Q: What are the two sequences?

A: The target is an LppP/LprE family lipoprotein from Actinomycetes, possibly a single domain of it: MPTYNDWAWSTAYADTSTYDSCASLSWIVLPIDGGTASSPYQIMLFHHGEYIGVTSDQMIGFFPEVERLDDETIQVTYKWPRDGESTAGASGRSVSVFTWDAITRAVVHSGEWPPTIDE

The starting design is a 71-residue minibinder: QFFLFNKAMERLLRFMAEAYADDPELREAAMEVLRALRRAKEDGYDSPEGRAAINRAVQRLIEVLQRKQQQ

Folding the sequences together gives this model.
Amino acid sequence: MPTYNDWAWSTAYADTSTYDSCASLSWIVLPIDGGTASSPYQIMLFHHGEYIGVTSDQMIGFFPEVERLDDETIQVTYKWPRDGESTAGASGRSVSVFTWDAITRAVVHSGEWPPTIDE
Amino acid sequence: QFFLFNKAMERLLRFMAEAYADDPELREAAMEVLRALRRAKEDGYDSPEGRAAINRAVQRLIEVLQRKQQQ
């Protein structure tokens, strides 16, 4: 697959290599329309391969960076345009961490949502 | 509390079905997940049968995505 901006985006080219049925937490980023920097995305979450939800109650623009920190933890870096920035030059960053908590059997969010989230 | 943010997932699936009109296989896989979520919602997502149906539909969606990624 090419780089982020070269993902074949209008349809079903979600990267499924991030799915791991052996992990306490794994994910698939679902791109919704075209592979532009501002395209809306959602992140599906899985525990031992079973679907447990998505990371937010809203569609979030800009393709996020997602990094595994350990077996039960991922870091999501959201991008957003600061005042006057183009979509391609969006320099705003907000870092969230999602952790599978085996005691509560739920995903725990910490860190920052991007300011583009409408509460 | 079984599935985190299920309303967001329902919105995502409707959006996918509309946006992917030219990919009937993906559209149908998304619709199957949506139907399973809506059926399970009637029991507050607490039914073992409802949870199993959601997971089967989600696994089908993942399989479709995997095949398209391999092409």

Q: Where do they meet?

A: The binder's opening loop lies along target residues Y51 to D57. Its first and third helices cover a hydrophobic patch including the target's L30, M44 and F46, and the third reaches the loop around T16. All structures here are computed, and every verdict on binding comes from a prediction, not a measurement.

Q: What comes of F15Y, Y20V and L26F? Binder F15 rests on target I32, Y20 grazes P31, I32 and D33, and L26 has no stable contact.

A: The trio is predicted to be harmless but no help, so the parent, the best design so far, stays. Y15 keeps I32, V20 brushes D33, and F26 reaches target Y13 without evident benefit.

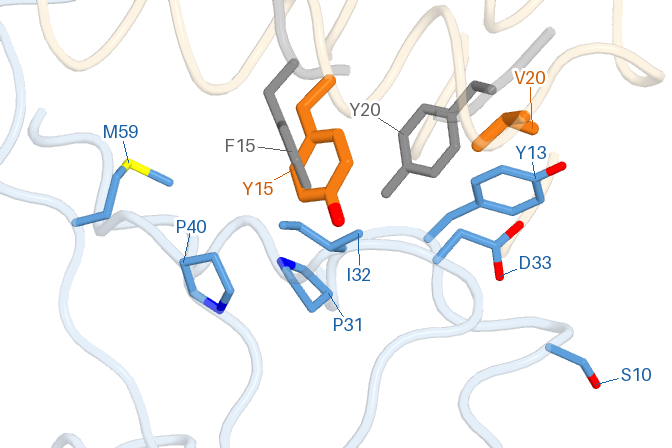
Binder swaps Y20V and F15Y near target P31, I32 and D33, with old side chains gray, new ones orange and target residues blue. In every panel, a dashed line is a polar contact in that particular model; the text counts only contacts that most of the models share.

Q: In the opening loop, F3 lies against the target's Y51 and I52. How does F3I fare?

A: It is level with the parent in silico and is not kept. I3 holds only Y51, so a ring here seems dispensable.

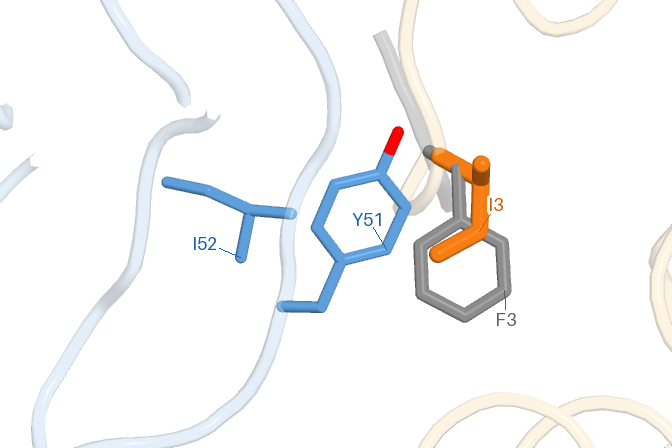
F3I beside target Y51 and I52.

Q: And R11H with Q69E? R11 skims target M59, while Q69 hydrogen-bonds to target T16.

A: The pair is predicted to be harmless, and the parent stands. H11 has no lasting contact. E69 bonds to T16 and its backbone but sits near the like-charged D15, so gain and cost may cancel.

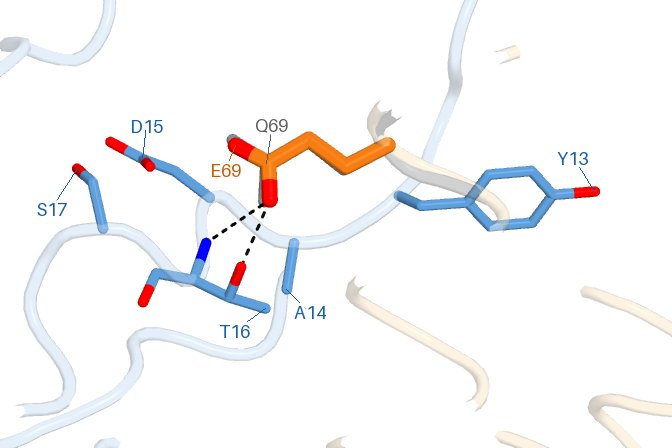
Q69E with target D15 and T16.

Q: M9, in the first helix, nestles against target M44, Y51 and V54. What does M9R do?

A: It underperforms badly in silico. R9 finds no steady partner and the binder shifts, probably because this greasy patch offers nothing to offset burying a charge.

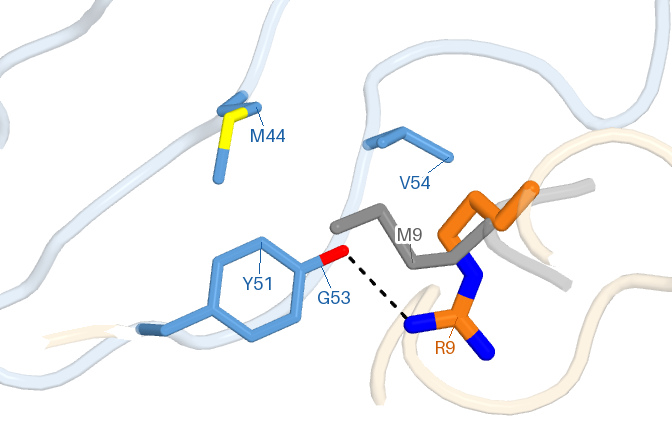
M9R with target M44, Y51 and V54.

Q: L4 makes backbone hydrogen bonds with target I52 and V54. What about L4R?

A: This swap is predicted to be helpful, and the design becomes the parent. R4 keeps those bonds, lies against G53 and V54, and adds hydrogen bonds to the backbone of V54 and T55. Arginine's long, hydrogen-donating side chain likely fastens the loop to the target's strand.

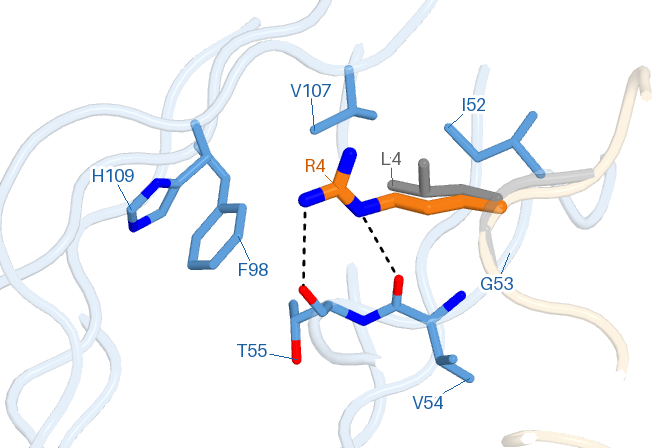
L4R along target I52, G53, V54 and T55.

Q: How do R11S, L26I and Q59V go together? In this parent, R11 bonds to the backbone of target D57, L26 touches Y13, and Q59 bonds to Y19.

A: They are predicted to be very harmful. I26 still touches Y13, but S11 and V59 lose their hydrogen bonds, the binder moves, and R4's backbone pairing breaks. The lost polar links may be responsible, though no swap can be singled out.

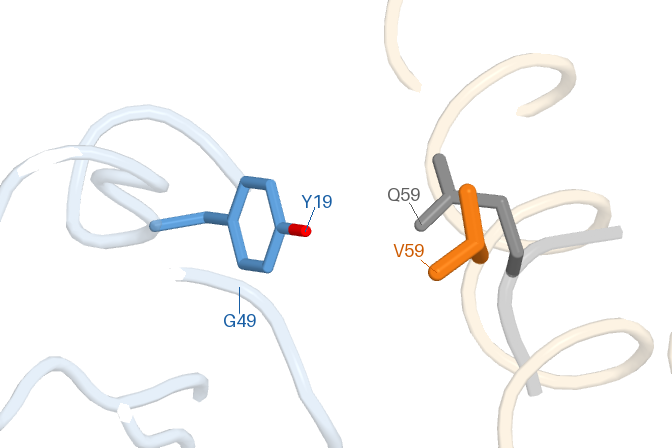
Q59V near target Y19 and G49.

Q: M31, in the second helix, has no regular contact with the target. What happens with M31R?

A: It is predicted to be harmless and is left behind. R31 makes no stable contact either, which probably explains the tie.

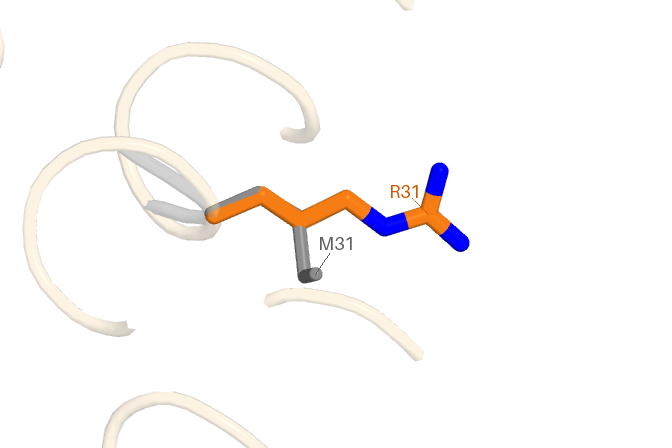
M31R, with no target residue close enough to draw.

Q: F5 spreads over the target's V54, T55, S56 and D57. What is the verdict on F5R?

A: The design underperforms in silico. R5 misses T55, and neighboring R4 loses its backbone bonds to I52 and V54. The flat ring may brace the loop in a way that flexible arginine cannot, even with acidic D57 nearby.

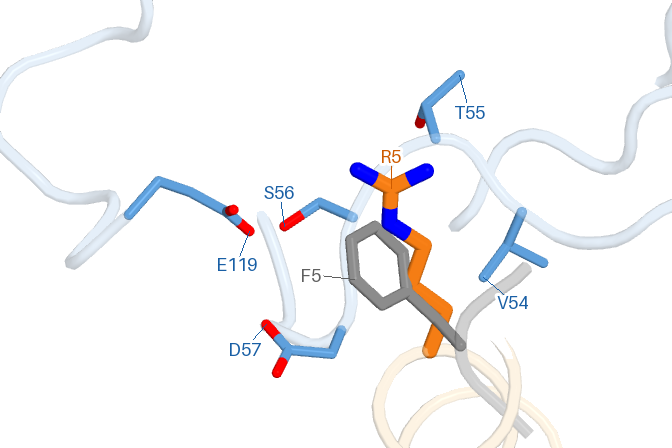
F5R against target V54 to D57.

Q: Take M9Y, D23V and Q66S. M9 contacts target M44 and Y51, D23 hydrogen-bonds to Y13, and Q66 leans on T16.

A: Together they are predicted to be severely harmful. Y9 touches M44, Y51 and V54, V23 meets Y13 without the bond, and S66 bonds to T16, but the binder is displaced and R4 loses its bonds to V54. A rigid ring may fit poorly at position 9, although the other swaps could share the blame.

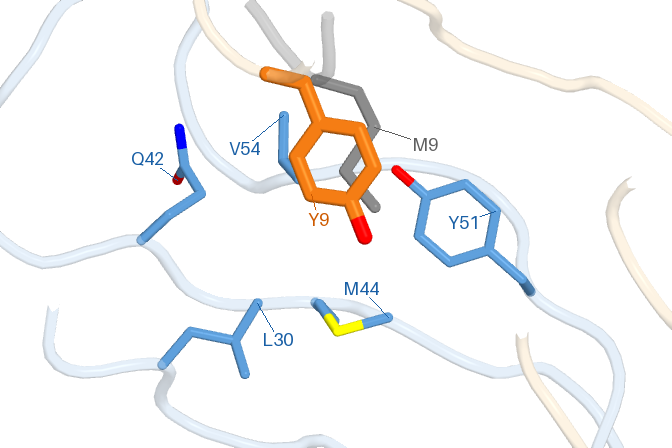
M9Y among target M44, Y51 and V54.

Q: What of F3L, F5R and Q69S? F3 covers target Y51 and I52, F5 spans V54 to D57, and Q69 touches A14 to T16, bonding to T16.

A: This design underperforms the parent in silico. L3 loses steady contact, R5 holds only V54, and S69 keeps just a bond to T16. R4's backbone pairing disappears as it does with F5R alone, so that swap is a plausible cause.

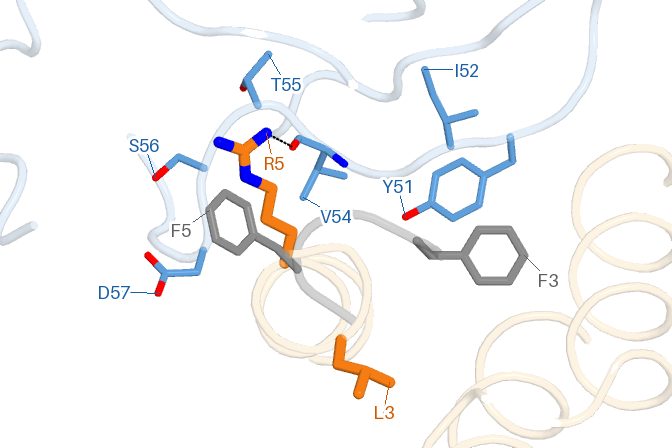
F5R and F3L with target Y51, I52 and V54 to D57.

Q: A8 sits against target D57, and K68 against target Y13. How do A8V and K68F turn out?

A: The combination is predicted to be harmful. F68 stays on Y13 and V8 extends to Q58 and M59, yet R4's backbone bonds go. The extra bulk at position 8 may lever the loop away, but it is not tested alone.

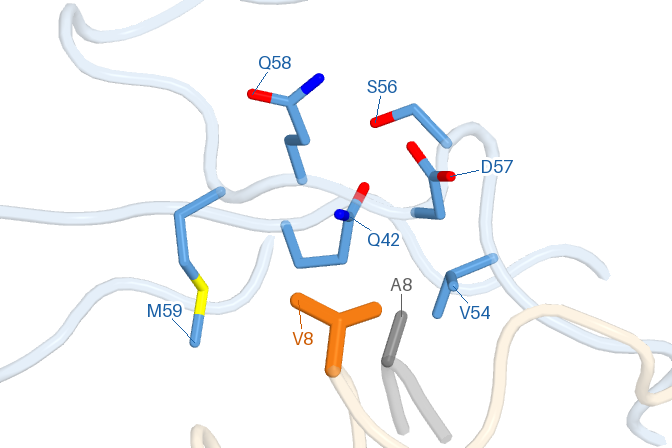
A8V beside target D57, Q58 and M59.

Q: And Q66R with Q69E? Q66 rests on target T16, while Q69 lies along A14 to T16 and bonds to T16.

A: The pair outperforms in silico and is carried into a new parent. R66 only brushes T16 and Y19, and E69 keeps the T16 bonds while sitting near D15. The contacts do not explain the gain. Arginine might temper the local negative charge, but neither swap is isolated.

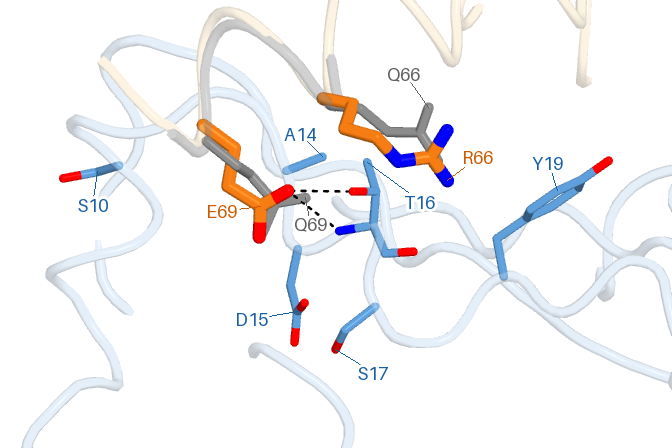
Q69E and Q66R near target D15, T16 and Y19.

Q: L61, in the third helix, has no consistent target contact. What does L61F bring?

A: It is predicted to be harmful. F61 reaches target L30 and M44, but binder I54 loses Y51 and L65 loses Y13. The larger ring probably nudges the helix out of its seat.

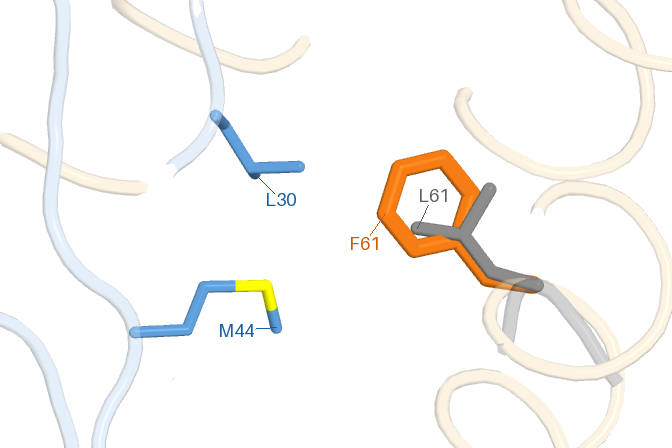
L61F with target L30 and M44.

Q: What about F3I with Q59F? F3 touches target Y51 and I52, and Q59 hydrogen-bonds to Y19 and the backbone of G49.

A: In silico, the design underperforms. I3 keeps only Y51, F59 merely grazes Y19, and binder I54 slips off Y51. Since F3I alone is neutral in an earlier parent, losing glutamine's hydrogen bonds is the likelier cause.

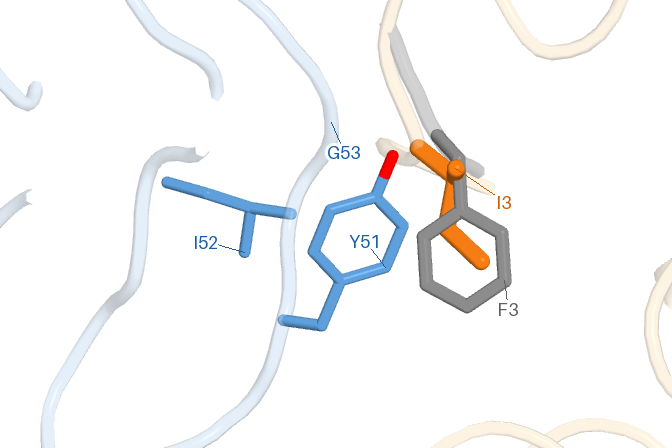
F3I next to target Y51, I52 and G53.

Q: F5 still spans target V54 to D57. How does F5R fare in this parent?

A: It underperforms by a wide margin in silico. R5 touches only V54, the binder shifts, F3 leaves Y51 and I52, and R4 loses its backbone bond to I52. Again, the ring appears to support the whole loop.

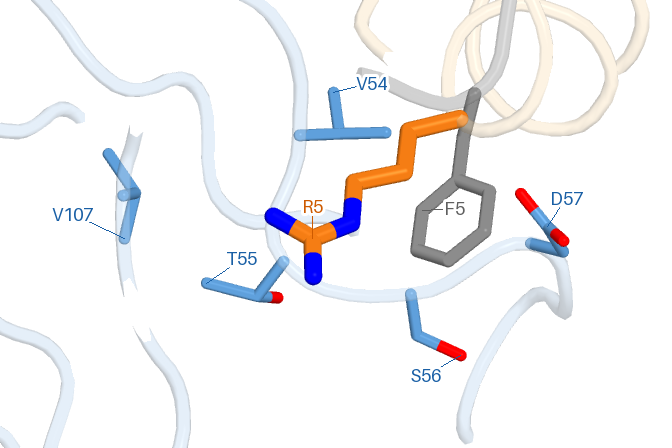
F5R near target V54 to D57.

Q: And L12A, D43L and S47D? L12 fits against target L30, I32 and Q42, while D43 and S47 make no steady contact.

A: The set is predicted to be helpful and is kept. A12 touches I32 and M59, and L43 and D47 remain off the interface. Binder Y20 now settles on I32 and G34, bonding to the G34 backbone. A smaller residue 12 may let the helix sit closer, though the credit belongs to all three swaps together.

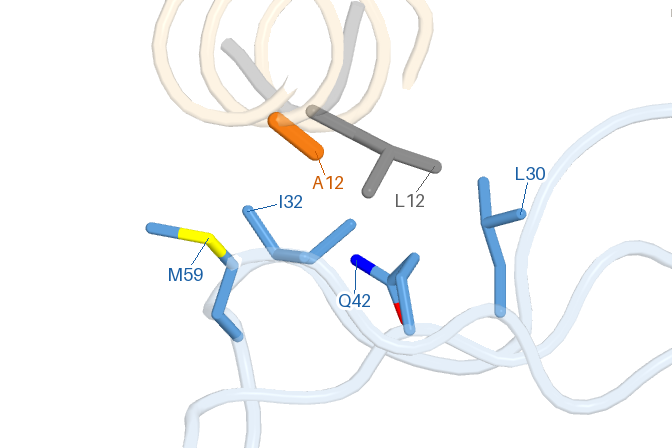
L12A with target L30, I32, Q42 and M59.

Q: Which design is best overall?

A: That last one, carrying L4R, L12A, D43L, S47D, Q66R and Q69E. It far outperforms the start in silico, with a confidently predicted interface: QFFRFNKAMERALRFMAEAYADDPELREAAMEVLRALRRAKELGYDDPEGRAAINRAVQRLIEVLRRKEQQ

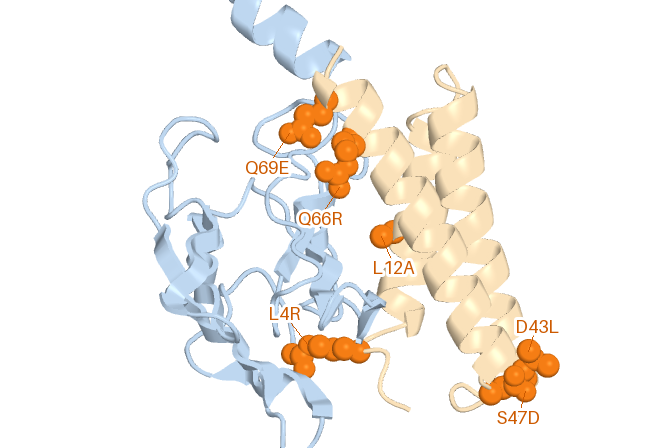
The whole final complex, target pale blue and binder pale orange, with side chains that differ from the start as orange spheres.

Q: What does this target want from a binder?

A: The predictions favor an opening loop paired through its backbone with target I52 and V54, with arginine at binder position 4 adding hydrogen bonds and phenylalanine at 5 as a brace. They favor methionine at 9 against target M44 and V54, with binder V58 and I62 covering the hydrophobic surface around F46. At the rim, they favor glutamine at 59 for target Y19 and G49, and a hydrogen-bonding residue at 69 for T16. Alanine at 8 and 12 and arginine at 66 also fare well, though that evidence comes from combined swaps.

They disfavor arginine at 5 or 9, a bulky ring at 61 and, less certainly, hydrophobic replacements at 59. Above all, they warn against extra contacts that come at the cost of the loop's backbone pairing or the seating of the helices.